# Mutating a minibinder against Comamonas FimV

A phenylalanine stands on one of the strands at this site, with a leucine and several acidic side chains around it. The target is a FimV family protein from Comamonas, possibly a single domain of it, and the binder is a 68-residue miniprotein. All structures and binding effects here are computed predictions, and nothing has been measured.

Target sequence: MHRWKLSALAAAAFVSVALAPTDAAALALGPIRIQSALGENLRAEIAIPQITAAEMNSLSVQIAAPEVFRAQGMDYSSAARSVQVSLQRNPDGTASLRLSSNTPINEPFVDLVIDSQWSTGNLVRTYTLLLDPPASQRRTAPAPT

Starting binder: PRYYLEVQTRRGPVYFYFDERGNLLYILAPDGSYPPDLRERLRMYLMRDAMRKERLEYFRRKMRRVPQ

The predicted pose of the binder on its target:
């Protein structure tokens, strides 16, 4: 009986292959470098290790809409609402995204969903951040054992 | 491990690994090492039982299946 369903599954598999477009745009958002601590305004930088001049000139980037957060299983927190994203051109010709917030971030885990578009593609990238305490509050273990 | 979550820290990414029930098994850096001082950092986030349960549900929504 399941072999007759294989002809239907073969048709579904064919449709799946047809629905797998090559949206392998060269642009990808790389690692995030967190520069701020818990209780500070957010400061972070996302690398864009491979970007063409055409992509850089057409790139639009922002924090995603709340429904996109929900689709990713992410919380659209007040912290995420306060984050601004701007494109930065580095002196070496590469690019990065500067993330900053207008309020201190007091939650240790922060979800960010970055929505980006350029002339030939688009990308949604998620980051779950763990913010460290400020360095001035850091304690080394005393006499261990 | 069955599921994982990539978490970004000031020292770079770390990976939380979970069993099929969603229990946290271990946390590794990309080179396979255990990140130093991570226990102390996590202690401040898992302070009360109610907050701990809420935090576990938070991770469940985001964790991904480990590739076969």
């Amino acid at each position: 009986m399941h072999r007759w369903k294989l002809s239907a599954l073969a048709a579904a598999a064919f449709v799946s292959v047809a629905l797998a477009p090559t949206d392998a745009a060269a642009l990808a958002l790389g690692p995030i470098r967190i520069q701020s601590a818990l209780g500070e305004n957010l400061r972070a930088e996302i690398a864009i290790p491979q970007i063409t001049a055409a992509e850089m000139n057409s790139l639009s980037v922002q924090i995603a809409a709340p429904e996109v957060f929900r689709a990713q299983g992410m919380d659209y927190s007040s912290a995420a609402r306060s984050v601004q994203v701007s494109l930065q051109r580095n002196p070496d010709g590469t690019a990065s995204l500067r993330l900053s917030s207008n309020t201190p971030i007091n939650e240790p885990f922060v979800d960010l969903v970055i929505d980006s578009q350029w002339s030939t593609g688009n990308l949604v990238r998620t980051y779950t951040l763990l913010l460290d305490p400020p360095a001035s509050q850091r304690r080394t273990a005393p006499a261990p054992t | 491990p069955r599921y994982y979550l990539e978490v970004q820290t000031r020292r770079g990414p770390v990976y939380f690994y979970f069993d099929e029930r969603g229990n946290l098994l271990y946390i590794l850096a990309p080179d396979g090492s255990y990140p130093p001082d991570l226990r102390e950092r996590l202690r401040m986030y898992l302070m009360r039982d109610a907050m701990r349960k809420e935090r576990l549900e938070y991770f469940r929504r985001k964790m991904r299946r480990v590739p076969q």

In the starting model, binder Q8 pairs with a target strand through backbone hydrogen bonds to T128 and L130. Binder L42, Y45, Y58 and F59 gather around the phenylalanine, target F109. Binder R41, R61 and K62 form salt bridges with target D132, D75 and D111, respectively.

Each mutant is built on the baseline, the best design so far, and compared with it. Mutated positions always belong to the binder.

## R to F at position 10, R to W at position 61

Aromatics replace loop residue R10, which grazes the target near I34 and D132, and second-helix R61, which rests on target G73 and pairs with D75. The predicted effect is strongly negative. No reliable pose emerges, perhaps because two positive charges disappear beside acidic residues.

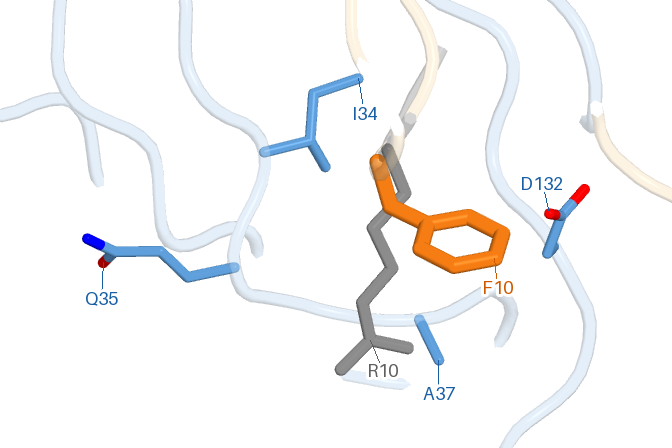
R to F at position 10 near target I34, Q35, A37 and D132, with the old side chain gray, the new one orange and target residues blue. Only one of the repeated predictions is pictured each time, with dashes for its possible hydrogen bonds; some don't hold up in repeat predictions, and the text doesn't count them.

## Y to R at position 58, F to Y at position 59

Both original rings lie against target F109, and Y58 also contacts D75 and hydrogen-bonds to D111. Changing them has a large negative predicted effect. The binder cannot be placed with confidence; more polar side chains may cover F109 poorly, though either mutation could be responsible.

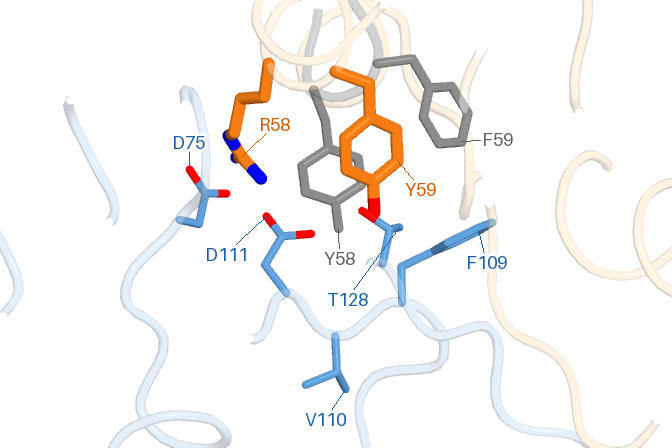
Y to R at position 58 and F to Y at position 59, laid onto the baseline pose near target D75, F109 and D111.

## E to T at position 6, R to K at position 10, K to M at position 62

E6 and R10 only brush the target, whereas K62 touches target M74, pairs with D111 and hydrogen-bonds to T128. The predicted effect is sharply negative, with no dependable pose. Methionine has roughly lysine's reach without its charge, making the salt bridge one plausible loss.

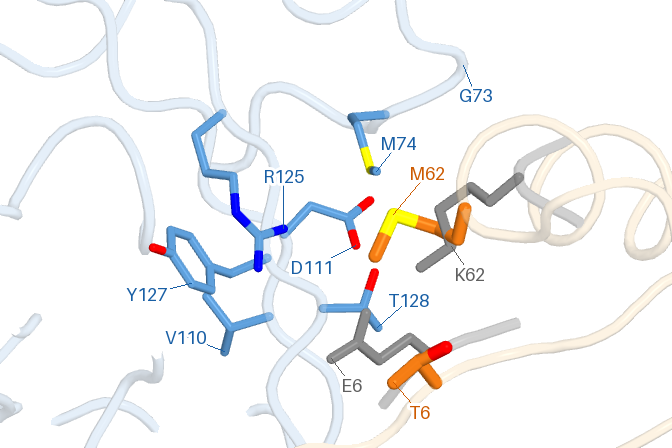
K to M at position 62 and E to T at position 6, laid onto the baseline pose near target M74, D111, R125 and T128.

## L to I at position 5, R to E at position 39

L5, in the first strand, skims target T128, and R39, in the first helix, has no lasting target contact. Here the predicted effect is strongly positive, and both mutations enter the baseline.

Neither new residue holds a target contact. Binder K62 now packs on target T128 instead of D111, keeping its salt bridge, while binder R61 loses its bridge to target D75. These changes hardly explain the gain. Isoleucine's preference for strands may steady the binder's fold.

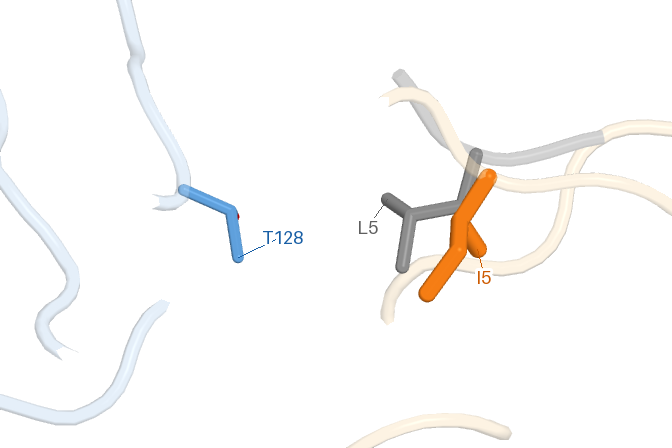
L to I at position 5, with target T128.

## Y to R at position 58, K to L at position 62

Y58 spans target D75, F109 and D111. K62 pairs with target D111, lies on M74 and T128, and hydrogen-bonds to the G73 backbone. The predicted effect is negative.

R58 forms salt bridges with target D75 and D111 but leaves F109, and L62 retains only M74. The new charge pairs apparently do not make up for what is lost.

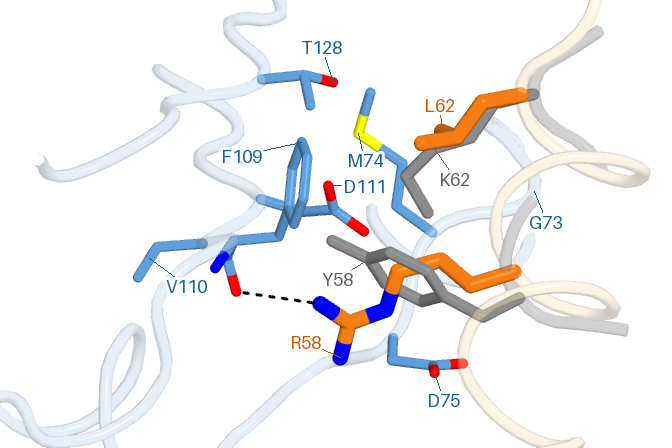
Y to R at position 58 and K to L at position 62, near target M74, D75, F109 and D111.

## D to E at position 37, M to R at position 44, A to G at position 50

D37 and M44 sit in the first helix and A50 in the following loop, all without steady target contacts. The predicted effect comes out positive, so all three mutations carry forward.

The replacements make no steady contacts either, leaving the gain unexplained by the interface. Glutamate favors helices more than aspartate does, and glycine can ease a turn, so the benefit may be internal.

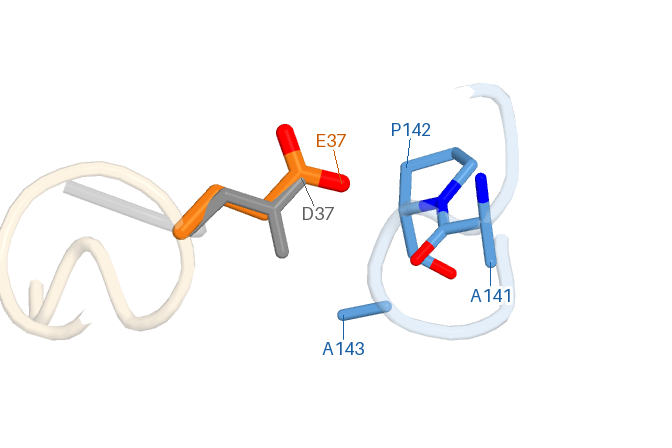
D to E at position 37, with the old binder laid onto the new pose near target A141, P142 and A143.

## E to N at position 6, M to L at position 63

E6 lightly touches target T128, and M63, just past the second helix, has no stable target partner. A large negative effect is predicted.

The new residues engage the target no more than the old, yet the pose moves. Binder Q8 stops packing on target Y127 and T128, and binder L38 leaves target L130. The mutated residues' own contacts do not account for this.

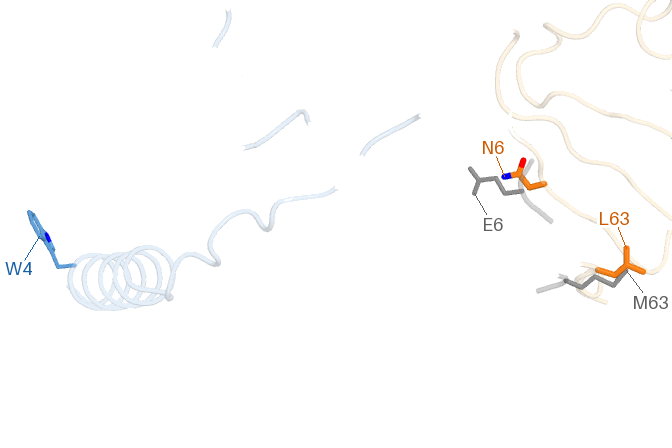
E to N at position 6 and M to L at position 63, with target W4.

## Y to F at position 58, M to L at position 63

This mutant removes the hydroxyl from Y58, which hydrogen-bonds to target D111, and again changes the noncontacting M63. Its predicted effect is heavily negative.

F58 keeps the tyrosine's packing and adds target T128, but the hydrogen bond is gone and the pose shifts. Since this mutant and the previous one share L63 and both pull binder L38 off target L130, the hydroxyl need not be the cause.

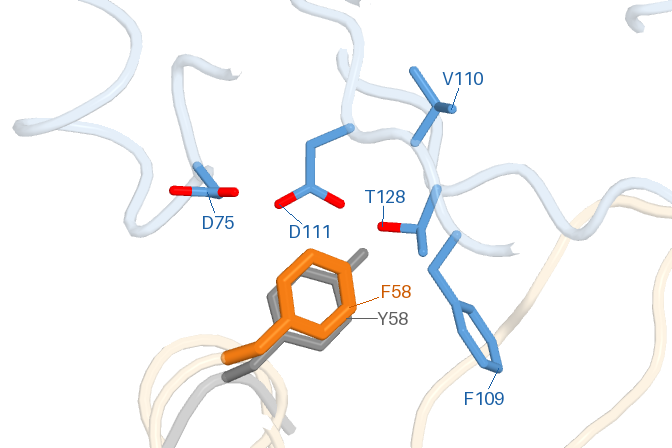
Y to F at position 58, near target D75, F109, D111 and T128.

## V to M at position 7, K to Y at position 62

V7 rests on target T128 and L130, beside the strand pairing, and K62 supplies the charge opposite target D111. The prediction is a steep negative effect, with no trustworthy pose. Methionine may fit the strand junction poorly, and tyrosine cannot form a salt bridge.

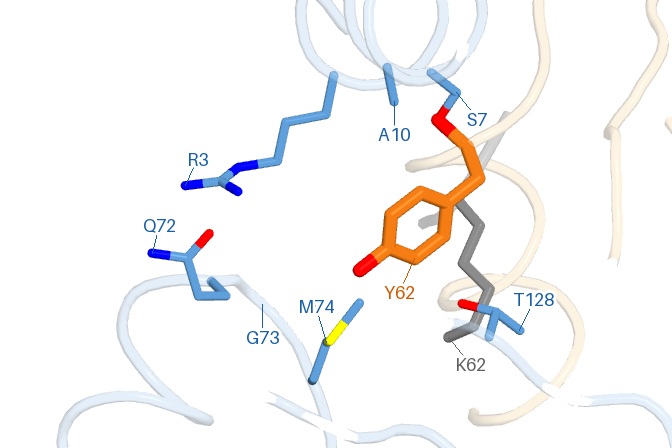
K to Y at position 62, with target residues including G73, M74 and T128.

## R to M at position 2, V to T at position 7, L to D at position 38

R2 makes no steady target contact, while V7 and the first helix's L38 both cover target L130. Together, these mutations have a strongly negative predicted effect.

In a shifted pose, T7 touches target F109 and L130, D38 only grazes S136, and binder Q8 loses much of its packing. Polar groups probably suit the surroundings of target L130 poorly.

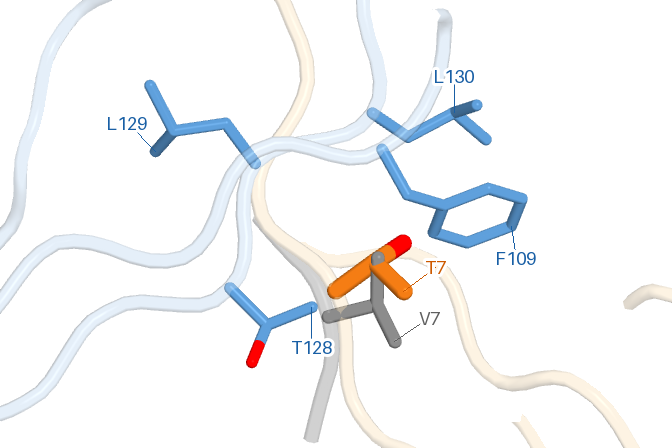
V to T at position 7, near target F109, T128, L129 and L130.

## F to N at position 16, E to P at position 37

F16, on the second strand, leans on target F109, and E37 has no steady target contact. The predicted effect is severely negative, and no convincing pose remains. Asparagine gives up aromatic packing and proline could distort the first helix, so either might be the cause.

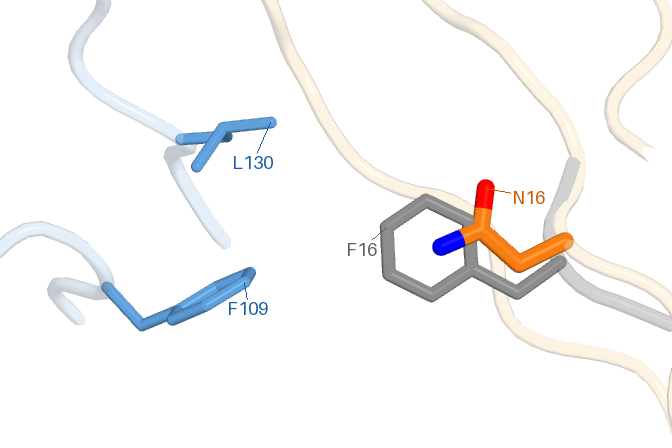
F to N at position 16, with target F109 and L130.

## V to G at position 7, R to I at position 41, R to Y at position 65

V7 contacts target T128 and L130. R41 hydrogen-bonds to the target's L131 backbone and lies on P133, while R65 has no regular partner. For this trio, the predicted effect is large and negative.

The binder moves, G7 scarcely reaches target T128, and I41 meets P108 and D132 without the hydrogen bond. Glycine likely leaves a gap over L130 and loosens the strand.

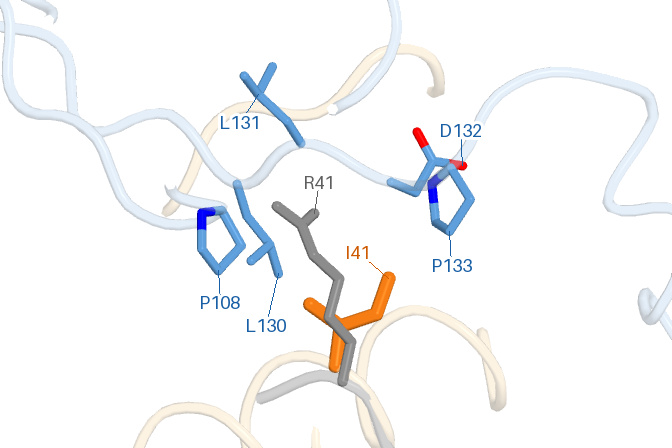
R to I at position 41, with the old binder laid onto the new pose near target P108, L131, D132 and P133.

## L to Q at position 38, R to L at position 60

L38 sits against target L130, and R60 has no persistent target contact. The predicted effect falls far on the negative side.

Q38 lies on target D132 instead, and in the altered pose binder K62 loses target G73 and M74. As with the earlier aspartate, a polar residue at 38 leaves L130, which suggests this position suits a hydrophobic side chain.

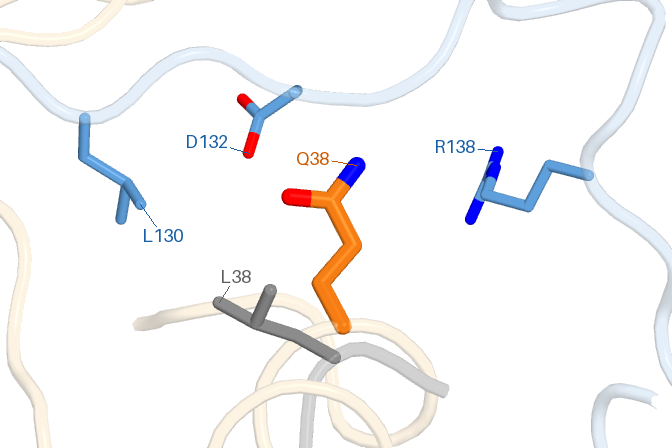
L to Q at position 38, near target L130, D132 and R138.

## R to A at position 10, Y to R at position 58

R10 skims target I34, L130 and D132, and Y58 contacts D75, F109 and D111. The predicted effect is essentially neutral, and the baseline stands.

A10 remains peripheral, R58 packs only on target D75, and binder K62 adds packing on target D111. The tyrosine therefore looks dispensable here, hinting that the accompanying changes at 59 and 62 mattered in the earlier R58 mutants.

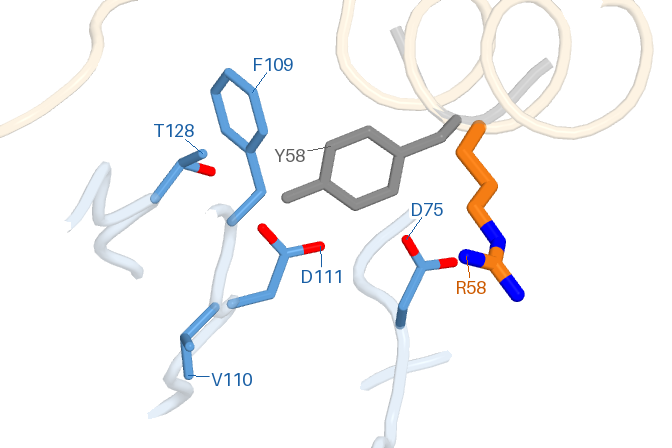
Y to R at position 58, near target D75, F109 and D111.

## Y to W at position 45, R to P at position 52, R to P at position 65

Y45 covers target P108 and F109, while neither arginine holds a target contact. A negative effect is predicted.

W45 keeps the same partners, but the pose shifts, separating binder V7 from target T128 and binder R41 from target P133. The larger ring or the prolines, one of them in the second helix, could be disturbing the fit.

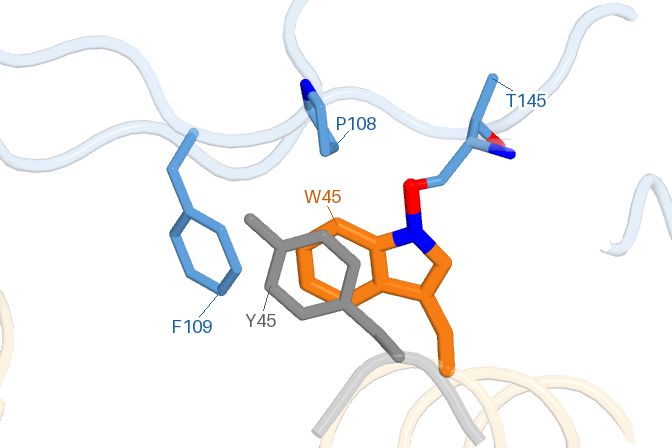
Y to W at position 45, with the old binder laid onto the new pose near target P108, F109 and T145.

## P to V at position 35, Y to I at position 58

P35 lies in a loop without steady target contact, and Y58 still packs on target D75, F109 and D111, hydrogen-bonding to the last. The predicted effect is positive, and the baseline takes both mutations.

V35 makes no lasting contact and I58 touches only target D75. Binder Y45 gains packing and a hydrogen bond with target E107, and binder K62 packs on target D111 while releasing G73. A smaller residue at 58 may let its neighbors settle, although V35 could contribute too.

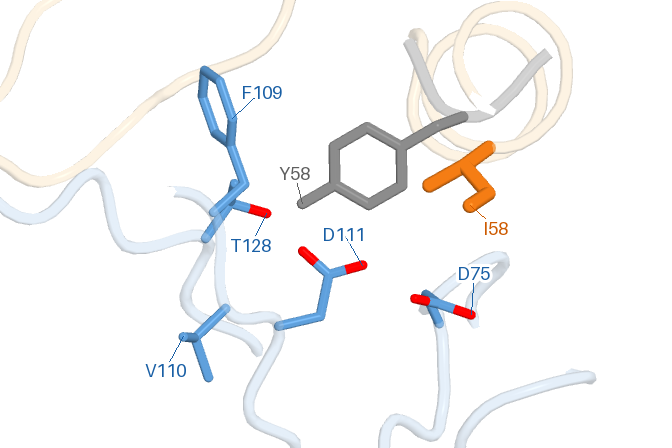
Y to I at position 58, near target D75, F109 and D111.

## R to Q at position 10, F to Y at position 16, K to M at position 62

R10 brushes target I34, Q35 and D132, F16 meets F109, and K62 contacts M74 and T128 while pairing with D111. The predicted effect is deeply negative, without a credible pose. Losing the lysine's charge is again a suspect, as is adding a hydroxyl near target F109.

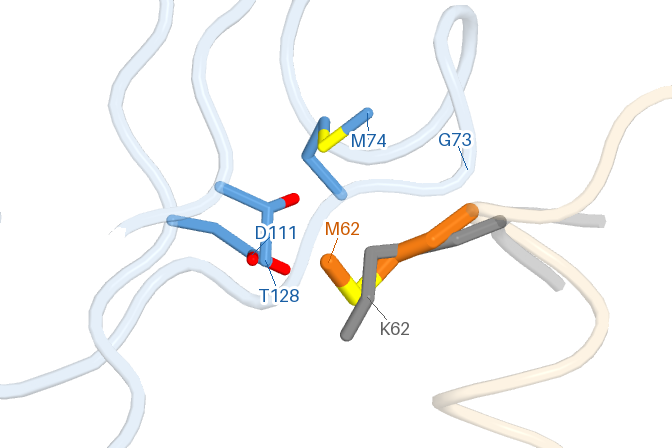
K to M at position 62, laid onto the baseline pose near target G73, M74, D111 and T128.

## E to R at position 40, M to Q at position 51

Neither E40, in the first helix, nor M51, in a loop, stays in contact with the target. The predicted effect is negligible, so the baseline is kept. The replacements also lack steady contacts, which may explain why even a charge reversal is tolerated.

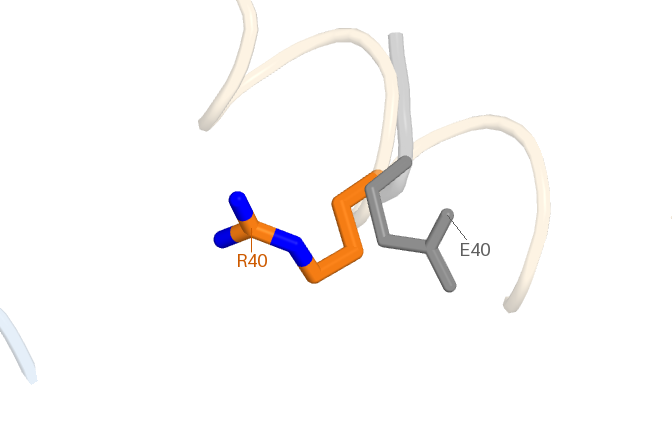
E to R at position 40, with no target residue close enough to draw.

## What this target wants from a binder

The best design is the mutant that introduced V35 and I58, and it also carries I5, E37, E39, R44 and G50. It is predicted to bind far better than the start, with a confidently modelled interface.

Final binder: PRYYIEVQTRRGPVYFYFDERGNLLYILAPDGSYVPELEERLRRYLMRDGMRKERLEIFRRKMRRVPQ

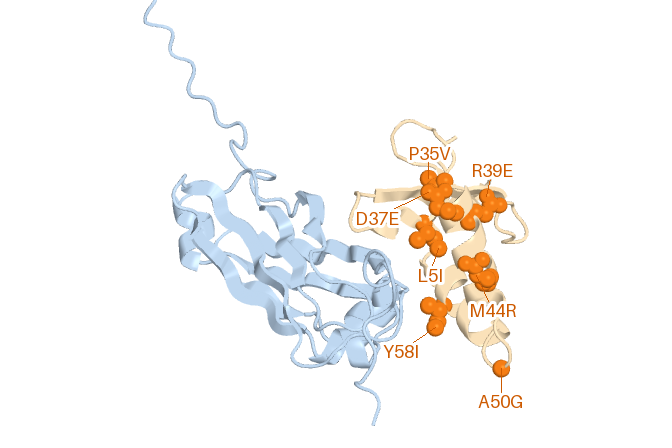
The final complex, with the target pale blue, the binder pale orange and side chains that differ from the start as orange spheres.

The predictions favor a binder strand that pairs with target T128 and L130 through the backbone of Q8, with a compact hydrophobic valine beside it at 7. They also favor covering target F109 with binder F16, L42, Y45 and F59, where the hydroxyl of Y45 can reach target E107.

The acidic rim suits positive side chains: binder K62 for target D111, and binder R11 and R41 for target D132. Position 58 needs no aromatic ring, and isoleucine serves in the best design. Most retained mutations make no steady target contact, so the binder's own fold probably matters as well.

The predictions argue against replacing V7, F16 or K62, making position 38 polar, using leucine at 63, or putting proline in the helices. Each of these changes came with other mutations, so the individual cautions remain inferences.